Swapping side chains on a nanobody against a DUF4157 protein

The target was a DUF4157 domain-containing protein from Paenibacillus, and the sequence used may represent just one domain of it.

Target sequence: MQLREVKRLAEQAGVGLDGVKIKIIRDPEMLDVPFAGWANPNGKEIQLYPNAFINEEQLIKTLAHERTHIFQVRIYGHAADDSMLRLFEDGAYGIEDTFWDYFKKKGN

The site lay on the target's helices. It offered nonpolar and aromatic side chains (F71, I75, Y76, M84, L87, I95 and F99), polar ones (T68, Q72 and T98), and the charged R67 and D90. The binder was a nanobody of 114 residues.

Starting design: QVQLQESGGGLVQAGGSLRLSCAASGSVSDINTAGWYRQAPGKQREFVAISAGRSTAYAGSVKGRFTISRDNAKNTVYLQMNSLEPEDTAVYYCNVIVGDGGYWGQGTQVTVSA

Modelled complex:
């Protein structure tokens, strides 16, 4: 999937990506990694791994998840300990269905 | 774009309570992460509370006295402040993360008199 299409789907799902670079990871050594996405702690980059592209639902949820981490870091800084990391993950997982449901309601 | 409107600040005696509200309007997505910071005169802005998903966390100085909550149907974030102390006097700022990004409120003054 090309980057232009990823950005189009993000826009249709209401996932804001202002000031965020998207990098699609196509490295053959990364084909089997168990995670779908990664948000760079610098607050400026999301990486999408092969598991993000299984279907549209997974891609939309991964975008919503990692974008949430970008804004969590921008507003609150780096998580200081494991309990803050878990809190950030709860927020990122907790919103995935919201973005997917919104995308589906728009006739997708 | 999202606009935040804070309310509920004011003057209260030590030991009293206030509830701050922060209403988000504009963009369509639910609030996923929200928080409160405060800034007293001459001091740096400090963390107060954060809510993300089902989880919350608090600064040590307010834990047990303050409670953050959200009403996603109203796109509103609350801070219930109990057992207020003069050291809680500050401008309180809400922040939210929604679909198109993160936003800050303009602040509401809380003054706790002895």
């Amino acid at each position: 999937m090309q980057l232009r299409e990823v950005k189009r789907l993000a826009e249709q799902a209401g996932v804001g990506l202002d000031g965020v670079k998207i990098k699609i990871i196509r490295d053959p050594e990364m084909l089997d990694v168990p995670f779908a996405g990664w948000a760079n702690p610098n607050g400026k980059e999301i990486q999408l791994y092969p598991n993000a592209f299984i279907n549209e639902e997974q891609l939309i949820k991964t975008l919503a998840h990692e974008r949430t981490h970008i804004f969590q870091v921008r507003i609150y800084g780096h998580a200081a300990d494991d309990s803050m990391l878990r809190l950030f993950e709860d927020g990122a997982y907790g919103i995935e269905d919201t973005f997917w449901d919104y995308f589906k309601k728009k006739g997708n | 774009q999202v606009q935040l409107q804070e309310s509920g600040g004011g003057l209260v005696q030590a030991g009293g309570s206030l509830r701050l509200s922060c209403a988000a309007s504009g963009s369509v997505s639910d609030i996923n992460t929200a928080g409160w910071y405060r800034q007293a005169p001459g001091k740096q802005r400090e963390f107060v509370a954060i809510s993300a998903g089902r989880s919350t966390a608090y600064a040590g100085s307010v834990k047990g006295r303050f409670t953050i909550s959200r009403d996603n149907a109203k796109n509103t974030v609350y801070l219930q402040m109990n057992s207020l102390e003069p050291e809680d006097t500050a401008v309180y700022y809400c922040n939210v993360i929604v679909g198109d990004g993160g936003y800050w409120g303009q602040g509401t003054q809380v003054t706790v008199s002895a």

Residues are numbered sequentially along each chain, not by an antibody scheme. All structures and outcomes here were computed, and no binding was measured.

In the starting model, the binder's CDR1 ran along target T68, Q72, I95, T98, F99 and Y102. CDR2 covered target Y76, M84, L87 and D90, while CDR3 reached target G16, R67, F71, Q72, I75 and Y76. The binder's framework joined in, with Y37 against target Y76 and W104 against target I75. At each step, a script made one or more swaps in the best design so far, called the incumbent, and the variant was compared with it. Swaps always refer to binder residues.

Step 1. N32Y put a large aromatic ring in CDR1, where the asparagine had rested against target T68 and I95. The variant underperformed in silico and was dropped. It could not be placed on the target with confidence, so its contacts are unknown. Tyrosine may have been too bulky for a spot that held a compact amide.

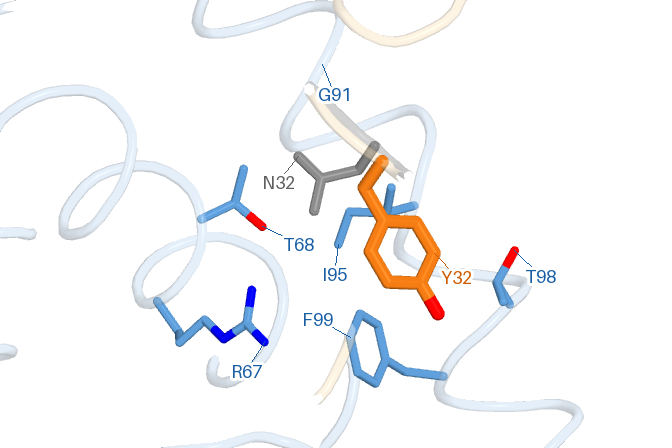
N32Y near target T68, G91 and I95, with the old side chain in gray, the new one in orange and target residues in blue. These views use one predicted model apiece and draw its polar contacts as dashes; a bond that most other predictions lack is treated as absent in the text.

Step 2. S55E changed a CDR2 serine that lay against target L87 and D90 and hydrogen-bonded to D90. The result was a large predicted loss, and the starting design remained the incumbent. No reliable binding geometry emerged. A likely reason is that glutamate replaced a short hydrogen-bond donor with a longer, negatively charged group, which the neighbouring aspartate would repel.

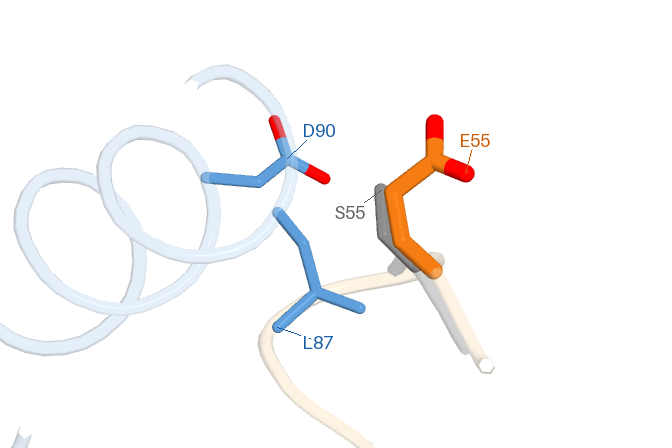
S55E beside target L87 and D90.

Step 3. I97L rearranged a CDR3 side chain that sat against target F71, Q72 and I75. Computed binding went down sharply, so the swap was discarded. The model no longer settled on a trustworthy pose. Leucine is as large and nonpolar as isoleucine but branches one carbon farther from the backbone, which suggests that shape mattered here and hydrophobicity alone was not enough.

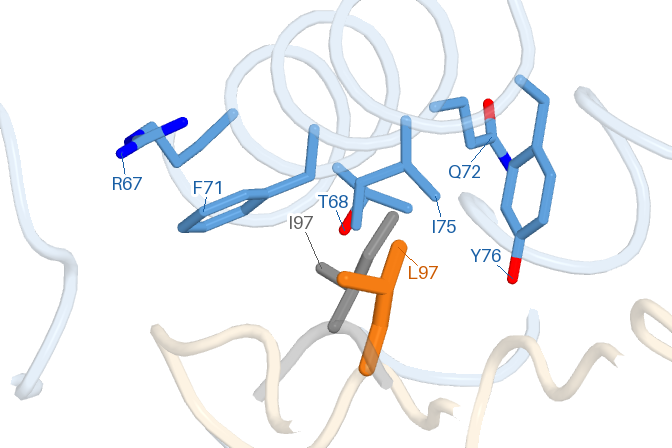
I97L among target F71, Q72, I75 and Y76.

Step 4. G101N added a side chain to a CDR3 glycine that only grazed target R67 and F71. This was predicted to be strongly deleterious and was not kept. The variant's placement was uncertain, and the glycine's faint contacts do not explain so large an effect. Glycine can adopt backbone angles that are difficult for other residues, and the loop may have needed that freedom or lacked room for a side chain.

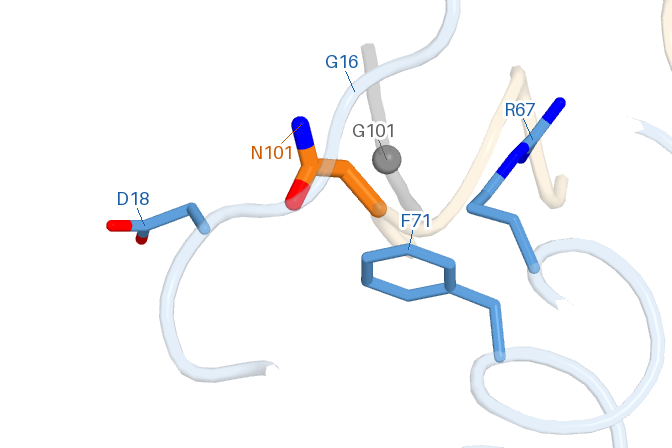
G101N, laid onto the earlier design's pose, near target G16, D18, R67 and F71.

Step 5. I31V trimmed one carbon from a CDR1 residue that had just brushed target I95. The modelled interaction got stronger, and this variant became the incumbent. The valine itself made no consistent contact with the target. Elsewhere, binder N32 gained a hydrogen bond to the backbone of target G91, binder Y37 gained one to the backbone of target I75, and binder F47 met target Y76, while binder T33 lost its packing on that tyrosine. The benefit was probably indirect, with the smaller residue letting the binder seat itself a little differently.

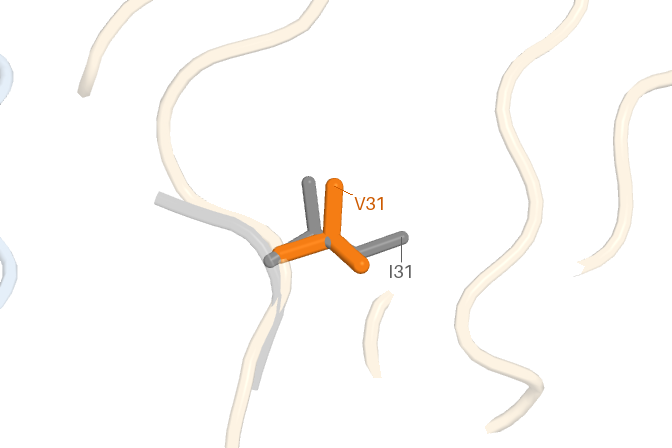
I31V, with no target residue close enough to be drawn.

Step 6. S55T/G102P altered two loops at once. Binder S55 had leaned on target L87 and D90, bonding to D90 through both side chain and backbone, and binder G102 in CDR3 had lightly touched target F71 and I75. The pair badly underperformed in silico, and neither swap was carried forward. No dependable pose was found. Threonine adds a methyl group and proline locks the backbone, but this step alone could not show which change was responsible.

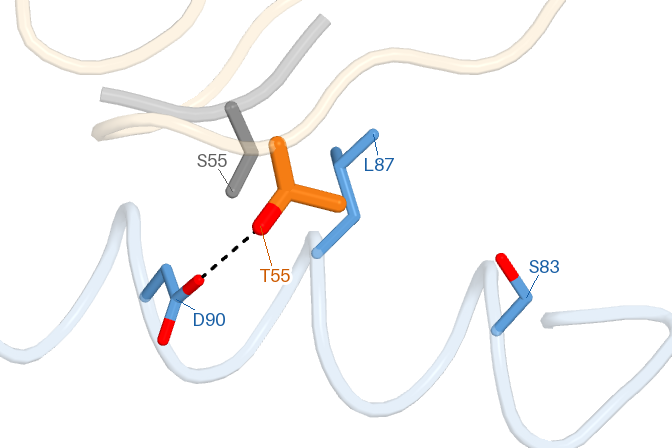
S55T, one of the two swaps, near target S83, L87 and D90.

Step 7. G101Y placed an aromatic ring on the CDR3 glycine at the fringe of target R67 and F71. A large predicted loss followed, leaving the incumbent unchanged. Again the model could not position the binder confidently. Since a modest amide and a large ring had both fared poorly, the likely common cause was the loss of glycine's small size or flexibility.

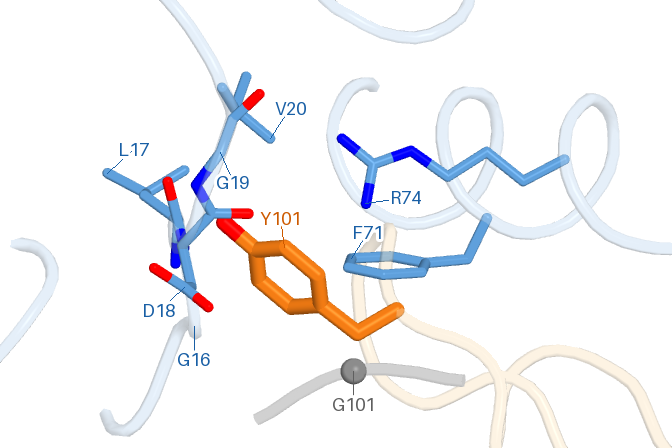
G101Y, laid onto the earlier design's pose, near target G16, D18, F71 and R74.

Step 8. T33R replaced a CDR1 threonine that hydrogen-bonded to target Q72. The modelled interaction got much weaker, and the swap was rejected. The variant had no well-defined docking position. Arginine can also donate hydrogen bonds, but it is far longer and carries a charge, so it probably could not be accommodated where a short hydroxyl side chain had reached the glutamine.

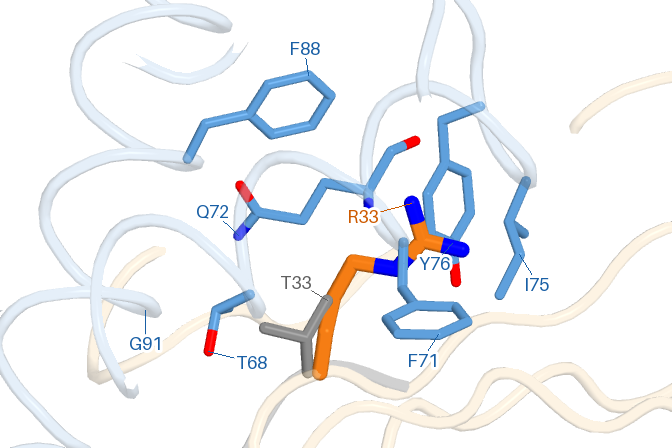
T33R, laid onto the earlier design's pose, among target F71, Q72, Y76 and F88.

Step 9. G53N gave an amide to a CDR2 glycine that made only glancing contact with target D90 and G91. The swap was predicted to be neutral, so the incumbent stayed. The asparagine nevertheless packed against target D90 and hydrogen-bonded to both its side chain and its backbone. Binder T33 regained target Y76, and binder F47 reached target M84. These added contacts brought no clear advantage, perhaps because polar groups must give up bonds to water in order to bond to each other.

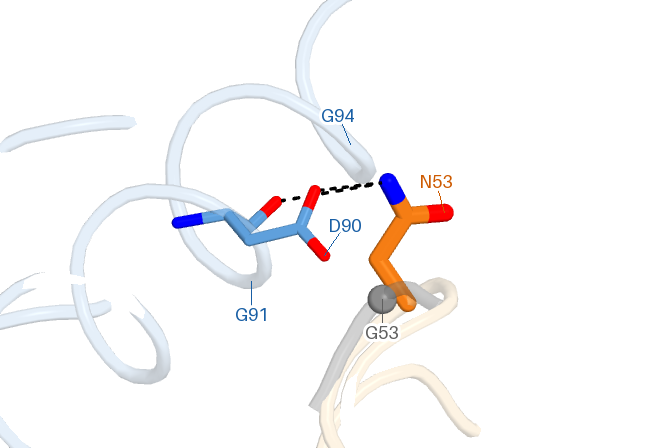
G53N next to target D90, G91 and G94.

Step 10. G99T changed a CDR3 glycine whose backbone hydrogen-bonded to target R67 and to the backbone of target G16. Computed binding went down, and the variant was set aside. The threonine kept the R67 bond and packed against target I95 and F99, but the G16 bond disappeared. So did the backbone bonds from binder R54 to target D90 and from binder V98 to target R67. Binder T33 gained target Y76, and binder F47 moved from target Y76 to M84. In this background, the new packing apparently did not repay the lost hydrogen bonds.

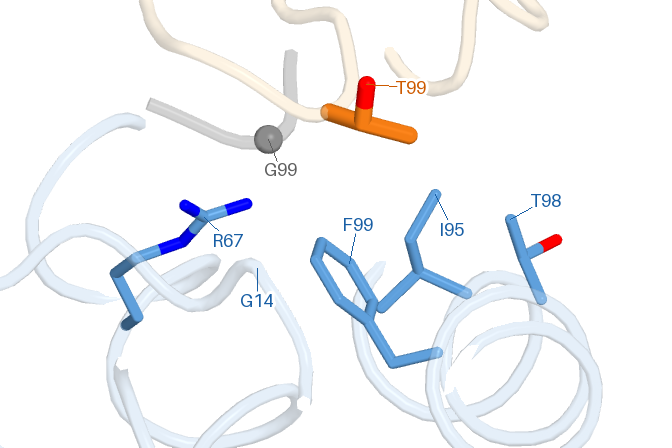
G99T near target R67, I95, T98 and F99.

Step 11. R54F exchanged a charged CDR2 residue, which bonded to target D90 through its backbone, for an aromatic one. It was predicted to be highly deleterious and went no further. No credible pose was obtained. Phenylalanine could in principle make the same backbone bond, so that contact does not explain the result. The arginine's positive charge may have helped near the acidic D90, or the ring may have disturbed the loop.

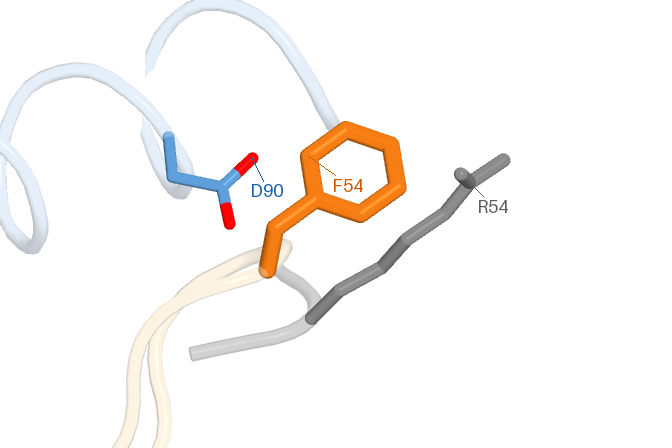
R54F, laid onto the earlier design's pose, near target D90.

Step 12. G53N/G99T replaced two glycines together, binder G53 at the edge of target D90 and G91, and binder G99 with its backbone bonds to target G16 and R67. The combination outperformed the incumbent in silico and took its place, joining I31V. N53 again made side-chain and backbone bonds with target D90. T99 held target R67 and packed against target F99, without the G16 bond. Binder T33 and I97 gained packing on target Y76, and binder F47 shifted from Y76 to M84, while binder G35 and Y37 lost hydrogen bonds to target Y76 and I75, respectively. Neither swap had helped alone, so the predicted gain belonged to the pair. Possibly N53 steadied CDR2, whose R54 bond to target D90 survived this time, enough for the threonine's packing to pay off.

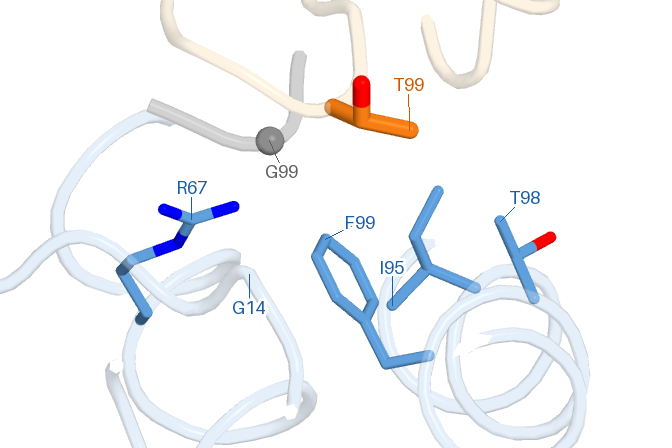
G99T, one of the two swaps, near target R67, I95, T98 and F99.

Step 13. G102P rigidified a CDR3 glycine that now only skimmed target I75. Computed binding fell steeply, and the incumbent was retained. The proline did pack against target F71 and I75, binder Y37 bonded to the backbones of target I75 and Y76, and binder I50 reached target F88. However, binder S55 lost its backbone bond to target D90, and binder I97 lost target Y76. This exchange of contacts does not readily account for the size of the drop. Proline may have strained the loop, which would also fit step 6.

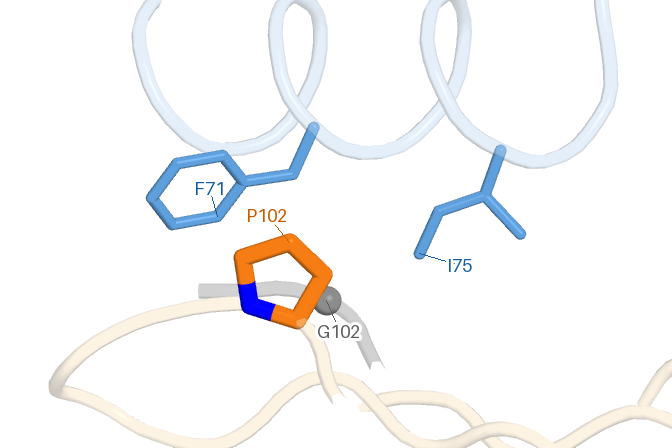
G102P beside target F71 and I75.

Step 14. S55T added a methyl group to the CDR2 serine that lay against target L87 and D90 and bonded to D90 through side chain and backbone. This gave a predicted gain, and the variant became the incumbent. The threonine kept all of the serine's contacts and added no new partner. It preserved the short hydroxyl that suits an aspartate, and its methyl may have improved the fit against target L87 or steadied the loop. Together with step 13, this pointed to the proline as the probable problem in step 6, although the background had changed since then.

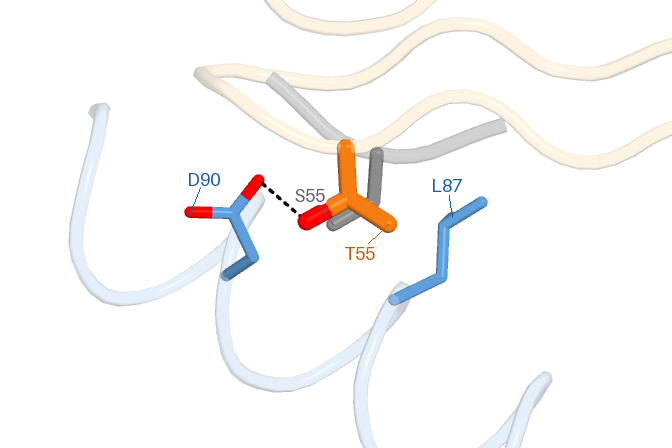
S55T against target L87 and D90.

Step 15. I97Y enlarged the CDR3 isoleucine, which by then nestled against target F71, Q72 and Y76. The modelled interaction became far weaker, and the swap was not adopted. The tyrosine hydrogen-bonded to target R67 and T68 and packed against T68, F71 and I95, but it no longer touched Q72 or Y76. It seems to have reached into a different part of the site at the cost of the original fit. As with leucine, the result suggested a need for isoleucine's particular shape.

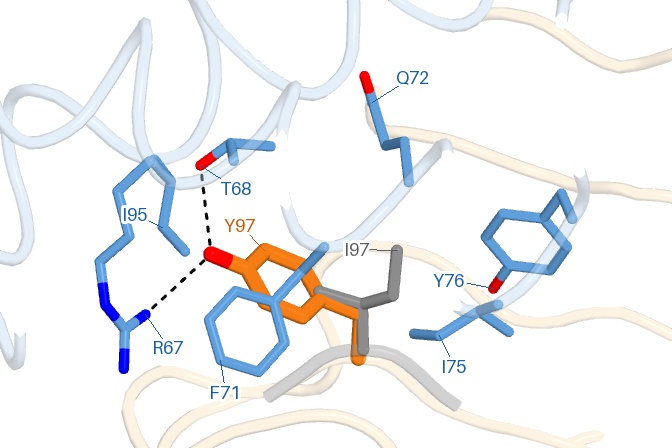
I97Y among target R67, T68, F71, Q72, Y76 and I95.

Step 16. T99S removed a methyl group from the CDR3 threonine, which packed against target F99 and bonded through its backbone to target R67. The variant underperformed in silico, so threonine stayed. Serine kept both contacts, leaving no lost partner to explain the difference. The methyl may have provided closer packing against the phenylalanine ring, or helped hold the loop in shape.

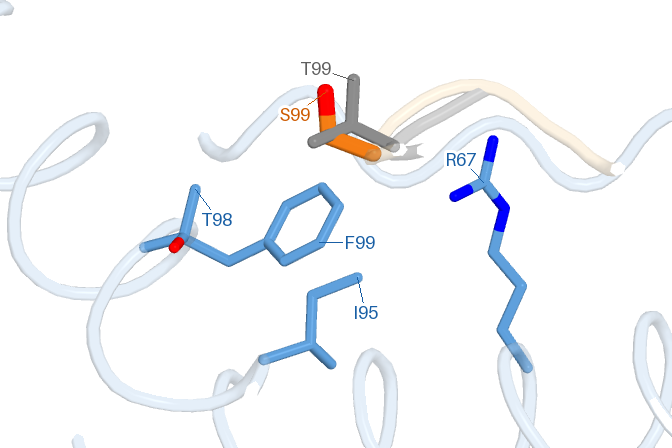
T99S near target R67, I95, T98 and F99.

The best design overall was the one from step 14, carrying I31V/G53N/S55T/G99T. It far outperformed the starting design in silico, and its interface was predicted with confidence.

Final design: QVQLQESGGGLVQAGGSLRLSCAASGSVSDVNTAGWYRQAPGKQREFVAISANRTTAYAGSVKGRFTISRDNAKNTVYLQMNSLEPEDTAVYYCNVIVTDGGYWGQGTQVTVSA

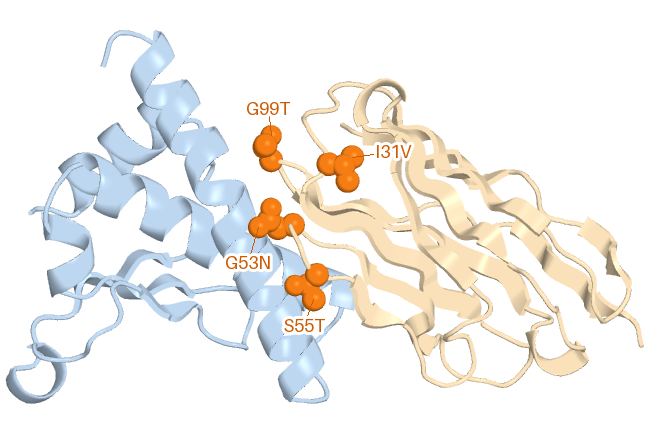
The whole final complex, with the target in pale blue, the binder in pale orange and the side chains that differ from the start as orange spheres.

For this target, the predictions favored a binder that covered the nonpolar patch and surrounded D90 with short hydrogen-bonding groups. Target Y76 was the hub, contacted by binder T33, Y37, I50, N95 and I97. Binder F47, I50, A52 and W104 covered target M84, L87 and I75 between them. Of all these binder positions, only 33 and 97 were varied, and the models preferred the original threonine and isoleucine.

At target D90, the favored arrangement was asparagine at binder position 53, arginine at 54 and threonine at 55. Threonine at binder position 99 bridged target R67 and F99, but it improved on glycine only in company with N53. In CDR1, the models preferred valine at 31, which made no steady target contact, and a compact asparagine at 32 beside target G91 and I95.

The predictions argued against an acid at binder position 55, bulky residues at 32 and 33, phenylalanine at 54, leucine or tyrosine at 97, asparagine or tyrosine at 101, and proline at 102. They favored small changes that preserved the fit, and extra contacts alone did not reliably signal stronger predicted binding.